# Side-chain variation at the interface of a nanobody and a DUF4426 protein

The target was a DUF4426 domain-containing protein from an unclassified Oleiphilus, and the sequence used may represent a single domain of it.

Target sequence: MNSAMIRTLTSLIFLLTTFLSVAANAEKKEVFPGPDGSDYEVHYIAFASTFLDEEVARQYQLVRSRSLGLVNISIIKVDKEGKRKAVGGSVQAEMINEIRQSQFLSFQQVIEGDAIYYLAQLQYREGDLLTFDVTVYPQGGTQPLKLRFTQNFYND

Starting nanobody (VHH) sequence: QLQLVESGGGLVQAGGSMRLSCAASRNVENYLVGWHRQAPGKQRELVAKILLGFGYYADSVKGRFTISRDNTKNTVYLQMNSLKVEDTAVYYCAARTWDTSRAYWGQGTQVTVSS

Here is the predicted structure of the unmutated complex.
Amino acid sequence: MNSAMIRTLTSLIFLLTTFLSVAANAEKKEVFPGPDGSDYEVHYIAFASTFLDEEVARQYQLVRSRSLGLVNISIIKVDKEGKRKAVGGSVQAEMINEIRQSQFLSFQQVIEGDAIYYLAQLQYREGDLLTFDVTVYPQGGTQPLKLRFTQNFYND
Amino acid sequence: QLQLVESGGGLVQAGGSMRLSCAASRNVENYLVGWHRQAPGKQRELVAKILLGFGYYADSVKGRFTISRDNTKNTVYLQMNSLKVEDTAVYYCAARTWDTSRAYWGQGTQVTVSS
Repeated sequence: MNSAMIRTLTSLIFLLTTFLSVAANAEKKEVFPGPDGSDYEVHYIAFASTFLDEEVARQYQLVRSRSLGLVNISIIKVDKEGKRKAVGGSVQAEMINEIRQSQFLSFQQVIEGDAIYYLAQLQYREGDLLTFDVTVYPQGGTQPLKLRFTQNFYND
Repeated sequence: QLQLVESGGGLVQAGGSMRLSCAASRNVENYLVGWHRQAPGKQRELVAKILLGFGYYADSVKGRFTISRDNTKNTVYLQMNSLKVEDTAVYYCAARTWDTSRAYWGQGTQVTVSS
């Protein structure tokens, strides 16, 4: 068992951790250390605009289209006692397609009671696999929070 | 993997109120969570659903029912006010992600509205 087998084992461990990362994304959040023993949770979802009911889309002035999608980012601060609170901040995201074309998304803040959402519209084609590089600057935080996720878009 | 358990059903008089709870076995903040009902001899129908903070209601329950969530308890609620005999059904909680058509369903809870 020499260098070639070590490289193979390293590649398998990398592939396994990659697959485990995809499975862990079923929670659709990333956790980051925050100040004073707190954590930041960055929650994310990307979906086709046709997922929304027509009345809901109209209520929030969102366009339903077979070529438009949405990204939502939410920032939750969890204190050391486990108490959860939505916090504001700045959200930036780059959307990258399979041929490495990219564009930045424009986020708007939506406040619903105690919830704070950052929504951005995007355009997609049926079957697109889109990658999102997200940077979050929580209000009161000292470091950017960076995450990356992928999402297939299709109409059904 | 995701388990949903409904509770809070029972017998109530017309005009009364009742709150249903849907406890999830894990965080569902980014799921589409909804309440469906099936009355005897009828097909299952959507009652209300919530995505993020965006709620939707069937016309038959608008103004009477409210869907809400408490993510600290992984629980979604259906507050039912001004109940009618026509609201009698088994109520099911369902949750799904956008990227699959698969939904996770609870076992159901019976709501019976007497006149």

The site combined strands bearing Phe47, Asn72 and Tyr117 with helical segments bearing Phe51, Val56 and Tyr60, and it included the charged target residues Glu27, Lys28, Asp53 and Glu55. Residues are numbered sequentially along each chain, without an antibody numbering scheme. All structures and effects on binding were computed predictions, and none was measured. Each step was compared with the current lead, initially the starting design.

1. The first mutation put tyrosine in place of Leu52, a CDR2 residue that lay against the target's Asn72 and Tyr117. It was predicted to impair binding and was dropped. The variant could not be placed reliably, but a large phenolic ring may fit poorly in the space leucine occupied.

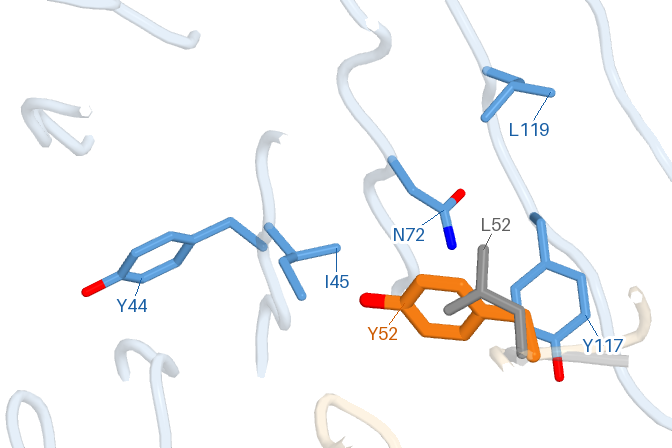
Tyrosine (orange) in place of Leu52 (gray), with target residues including Asn72 and Tyr117 in blue. Here and below, any dashes link polar atoms that lie close in one sampled model; the text follows the consensus of the predictions, so the two can differ.

2. Leucine was tried in place of Phe54, whose ring reached from CDR2 to target Val56, Tyr60, Val110 and Leu119. The variant ranked worse and was set aside. Its pose was uncertain, although a smaller aliphatic group would plausibly cover this hydrophobic patch less fully.

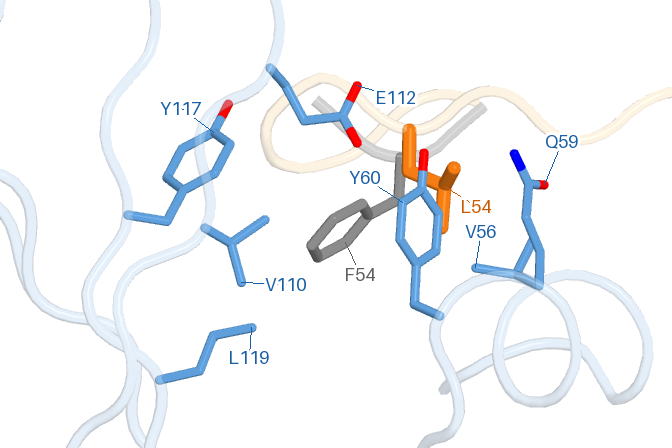
Leucine in place of Phe54, overlaid on the earlier pose, with target Val56, Tyr60, Val110 and Leu119.

3. Methionine in place of Asn30 was combined with alanine in place of Phe54. The CDR1 asparagine had touched target Ile45 and hydrogen-bonded to the backbone of Lys28 and Tyr44, while the phenylalanine covered the hydrophobic patch. The pair came out behind in the prediction and was discarded. No dependable pose emerged, and either mutation could have been responsible.

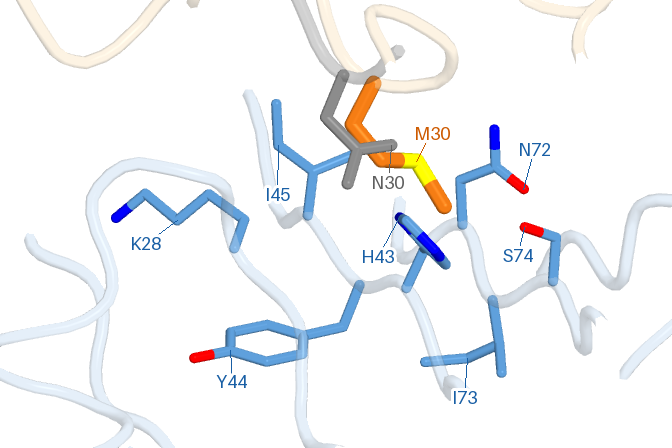
Methionine in place of Asn30, with target Lys28, Tyr44 and Ile45.

4. CDR1 received leucine in place of Tyr31, which only grazed the target's Ala26. This was expected to reduce affinity, so tyrosine stayed. The variant's placement was unreliable, and so marginal a contact did not explain the result.

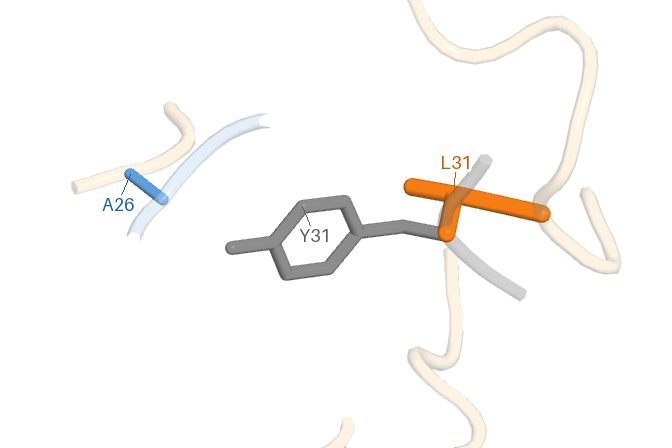
Leucine in place of Tyr31, with target Ala26.

5. Leucine in place of Phe54 was paired with glycine in place of Tyr56. The former residue had covered the patch around target Tyr60, and the latter had rested against target Asp53 and Glu55. The combination ranked worse and was not kept. It gave no trustworthy pose; removing both rings may have cost contact surface, and glycine may have loosened CDR2.

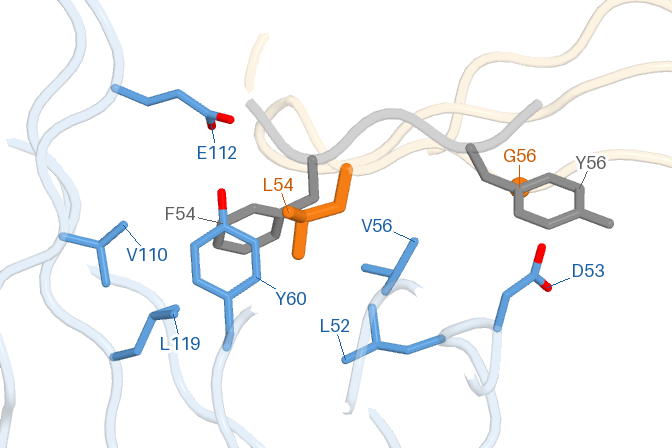
Leucine in place of Phe54 and glycine in place of Tyr56, with target Asp53, Val56 and Tyr60.

6. This step put asparagine in place of Arg26, which formed a salt bridge with target Glu27, and tyrosine in place of Leu32, which touched target Phe51. The pair was predicted to improve binding, and the variant became the current lead. Asn26 still touched Glu27, without the salt bridge. Tyr32 retained Phe51, reached target Asp53 and Val56, and hydrogen-bonded to the Asp53 backbone. Elsewhere, binder Asn27 and Glu29 met target His43, and Asn30 bonded to target Asn72. Tyrosine's reach and hydroxyl offered a plausible explanation, but the mutations were not tested separately.

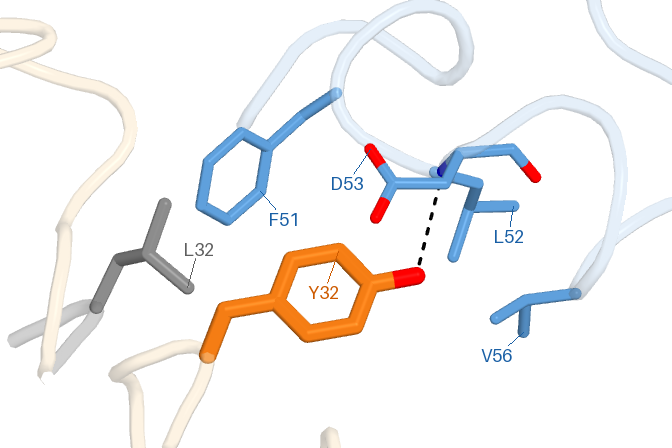
Tyrosine in place of Leu32, with target Phe51, Asp53 and Val56.

7. Isoleucine in place of Phe54 accompanied glutamate in place of Asp99. The ring now lay against target Tyr60, Leu62 and Leu119, and the CDR3 aspartate formed a salt bridge with target Lys28. The variant came out behind in the prediction, and the current lead stood. Glu99 preserved the bridge, whereas Ile54 met target Val56, Gln59 and Tyr60, and binder Leu52 lost target Asn72. Loss of the ring was the likelier cause, given step 2.

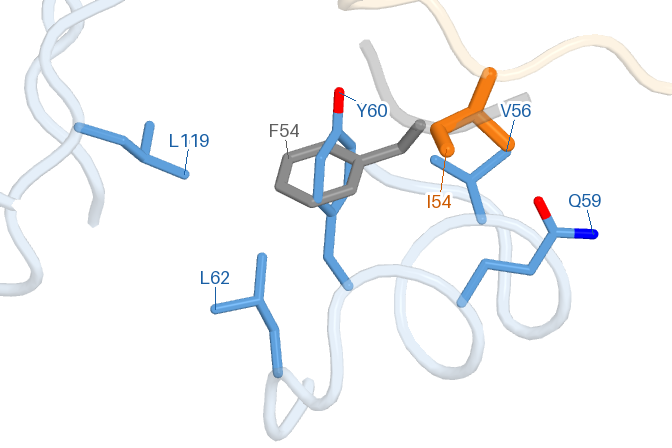
Isoleucine in place of Phe54, with target Val56, Gln59, Tyr60, Leu62 and Leu119.

8. Glutamine was introduced in place of Asn30, which touched target Ile45 and hydrogen-bonded to Asn72. The mutation ranked worse and was not adopted. Gln30 kept the Ile45 contact but lost the hydrogen bond, suggesting that in this setting the longer amide gave up a partner without finding another.

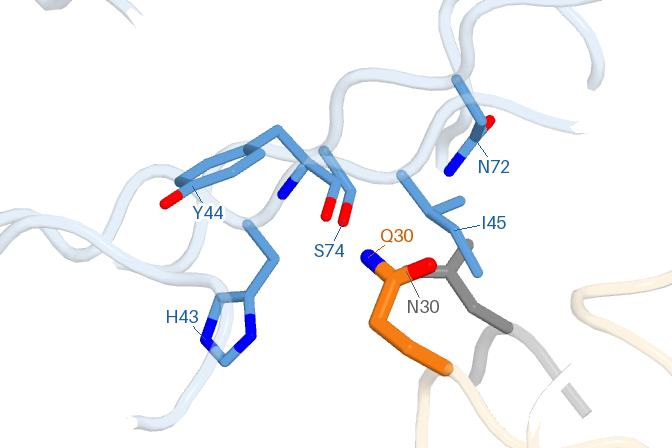
Glutamine in place of Asn30, with target Ile45 and Asn72.

9. Threonine in place of Tyr32 was tested with glutamine in place of Leu52. The tyrosine had engaged target Phe51, Asp53 and Val56, and the leucine target Phe47, Asn72 and Tyr117. Binding was predicted to be severely impaired, and both mutations were discarded. No reliable pose was obtained. Threonine's short reach and glutamine's polarity could each have suited this aromatic surface poorly.

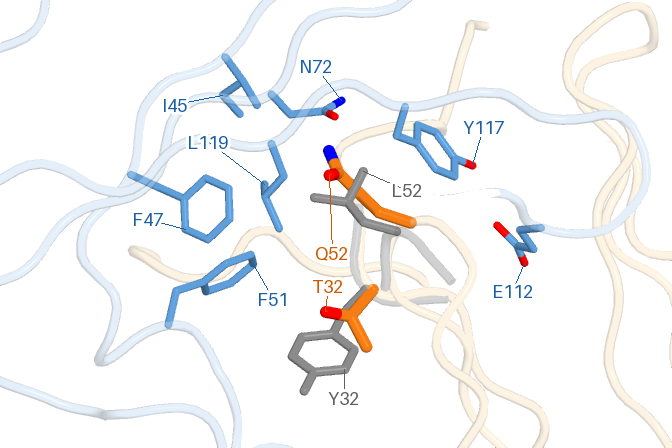
Threonine in place of Tyr32 and glutamine in place of Leu52, overlaid on the earlier pose, with target Phe47, Phe51 and Tyr117.

10. The binder next carried isoleucine in place of Leu52, which sat against target Phe47, Asn72 and Tyr117. Affinity was expected to fall, and leucine was retained. Ile52 kept those partners and added target Leu119, so the contacts did not account for the outcome. Branching nearer the backbone may have been less suitable than leucine's shape.

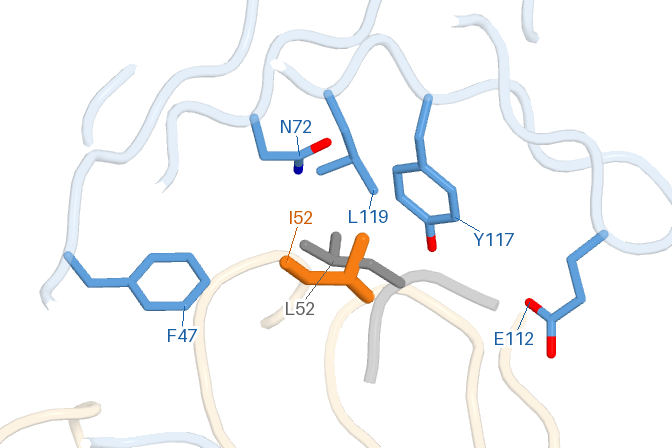
Isoleucine in place of Leu52, with target Phe47, Asn72, Tyr117 and Leu119.

11. Glutamate was tested alone in place of Asp99, the salt-bridge partner of target Lys28. It ranked better and entered the current lead. The bridge persisted, and neighbouring binder Trp98 gained contact with target Ala46. The extra methylene perhaps let CDR3 settle while keeping the charges paired. This result also pointed to Ile54 as the liability in step 7.

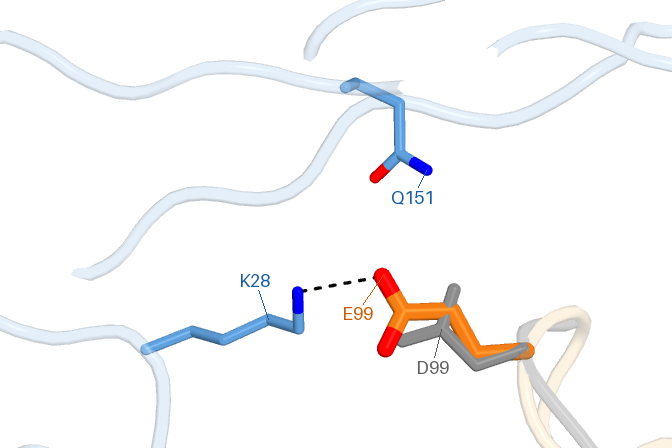
Glutamate in place of Asp99, with target Lys28 and Gln151.

12. CDR2 received leucine in place of Gly53, whose backbone hydrogen-bonded to target Glu112. Predicted binding was essentially unchanged, and the current lead was kept. Leu53 lay against target Tyr60, Glu112 and Tyr117, and its backbone bonded to Tyr60. However, binder Asn30 and Tyr32 lost their hydrogen bonds to target Asn72 and Asp53, respectively, so gains and losses may have cancelled.

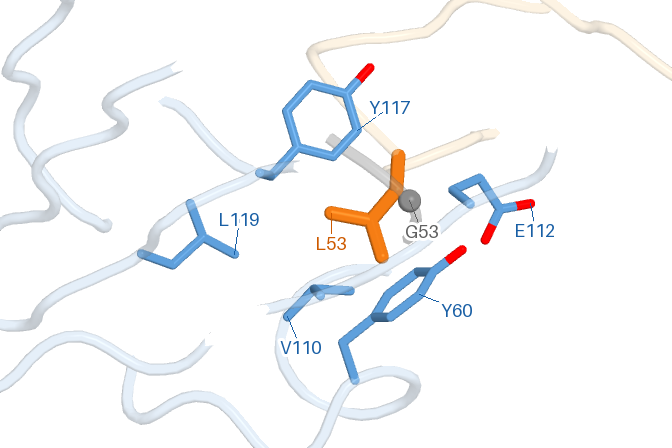
Leucine in place of Gly53, with target Tyr60, Glu112 and Tyr117.

13. Leucine in place of Gly53 was then combined with alanine in place of Gly55. The backbone of Gly53 had bonded to target Glu112, and that of Gly55 to target Gln59 and Tyr60. This variant came out ahead in the prediction and became the current lead. Leu53 made the same contacts as in step 12, and the Asn30 and Tyr32 bonds were again lost. Ala55 kept the bond to Tyr60, while binder Asn27 gained one to the backbone of target Glu27. Alanine therefore made the difference when Leu53 was present, possibly by restricting a flexible turn.

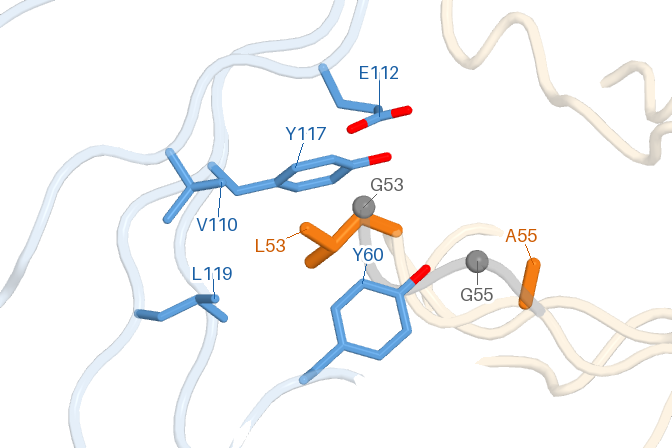
Leucine in place of Gly53 and alanine in place of Gly55, with target Tyr60, Glu112 and Tyr117.

14. Arginine was put back in place of Asn26, which touched target Glu27. The variant ranked about level, so asparagine remained. Arg26 touched Glu27 without forming a salt bridge, and binder Asn27 and Glu29 lost hydrogen bonds to the target. The apparent indifference of this position indirectly suggested that Tyr32 had mattered more in step 6.

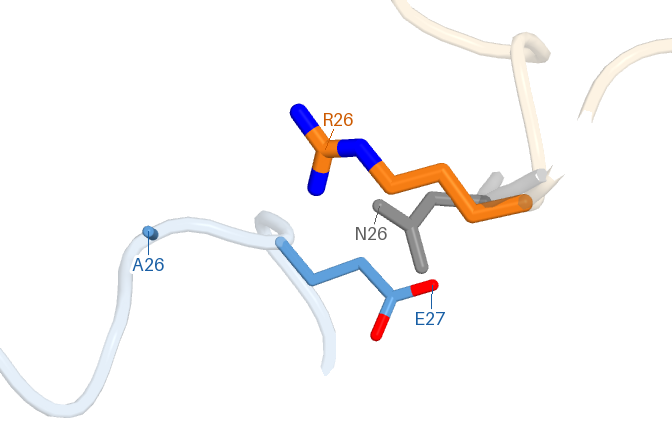
Arginine in place of Asn26, with target Ala26 and Glu27.

15. Aspartate was tried in place of Glu99, which by now paired with target Lys28 and hydrogen-bonded to Gln151. Little change in affinity was expected, and glutamate stayed. Asp99 held the salt bridge and touched Gln151 without bonding to it. The advantage of the longer acid thus seemed to depend on the surrounding sequence.

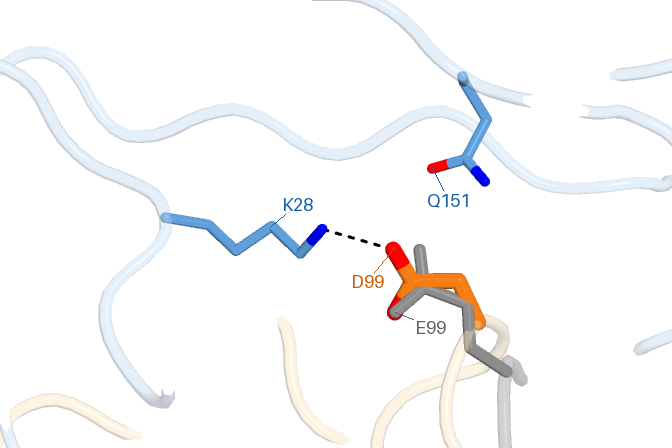
Aspartate in place of Glu99, with target Lys28 and Gln151.

16. CDR3 received asparagine in place of Thr97, which only brushed target Phe51. The prediction hardly moved, and the mutation was not carried forward. Asn97 was equally peripheral, consistent with a side chain that contributed little to the interface.

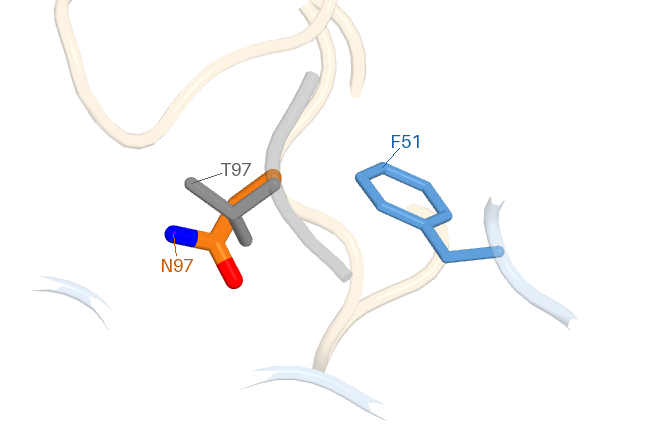
Asparagine in place of Thr97, with target Phe51.

17. Glutamine was again introduced in place of Asn30, which now rested against target Lys28 and Ile45. It was predicted to improve binding greatly and entered the current lead. Gln30 touched Lys28 and hydrogen-bonded to the backbone of target Ala26. Binder Asn27 gained a bond to the Lys28 backbone, and Trp98 reached target Asn152. Unlike in step 8, there was no bond to Asn72 left to lose, and the longer amide found a partner, which probably explained the reversal.

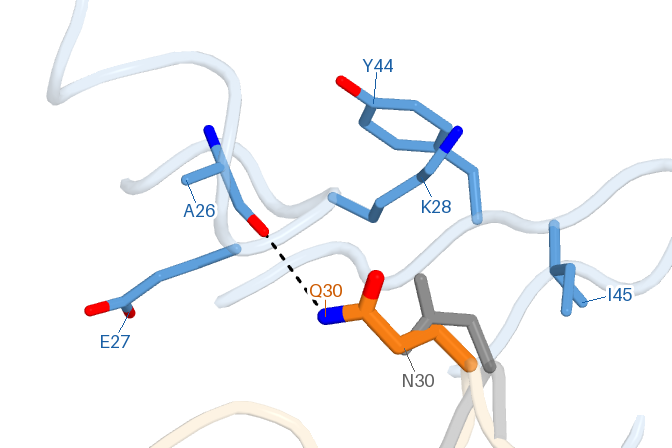
Glutamine in place of Asn30, with target Ala26, Lys28 and Ile45.

The design from step 17 was the best of the series and ranked far better than the start, from which it differed by Asn26, Gln30, Tyr32, Leu53, Ala55 and Glu99.

Final sequence: QLQLVESGGGLVQAGGSMRLSCAASNNVEQYYVGWHRQAPGKQRELVAKILLLFAYYADSVKGRFTISRDNTKNTVYLQMNSLKVEDTAVYYCAARTWETSRAYWGQGTQVTVSS

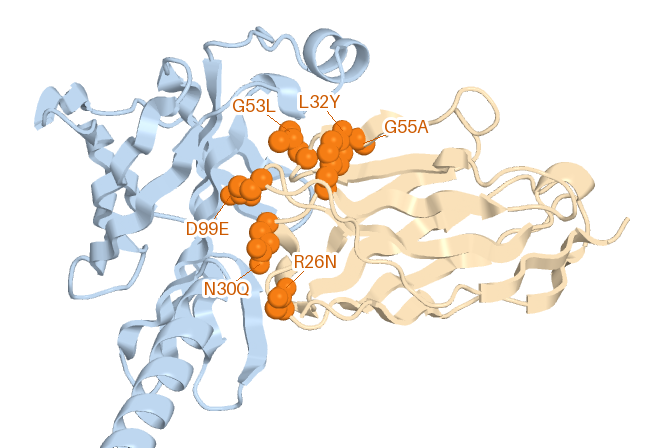
The final complex, with the target pale blue, the nanobody pale orange and side chains differing from the start as orange spheres.

Overall, the predictions favored a binder with a hydrophobic centre matched to the target's aromatic residues. In CDR2 this meant leucine at position 52 against target Phe47 and Tyr117, phenylalanine at 54 against target Tyr60, and Leu53 together with Ala55. Binder Tyr32 covered target Phe51, while Leu51 and Trp98 contacted both Phe47 and Phe51, although neither of the latter binder positions was varied.

Around this centre, the predictions favored an amide at binder position 30 whose length let it reach a hydrogen-bond partner, which in the final setting was glutamine. Either acid at 99 paired with target Lys28, and positions 26 and 97 tolerated the alternatives tried. The changes to avoid, as modelled, were aromatic or beta-branched residues at 52, smaller aliphatic residues at 54 and leucine in place of Tyr31. Methionine at 30, threonine at 32, glutamine at 52 and glycine at 56 were also disfavored, but were tested only alongside other mutations.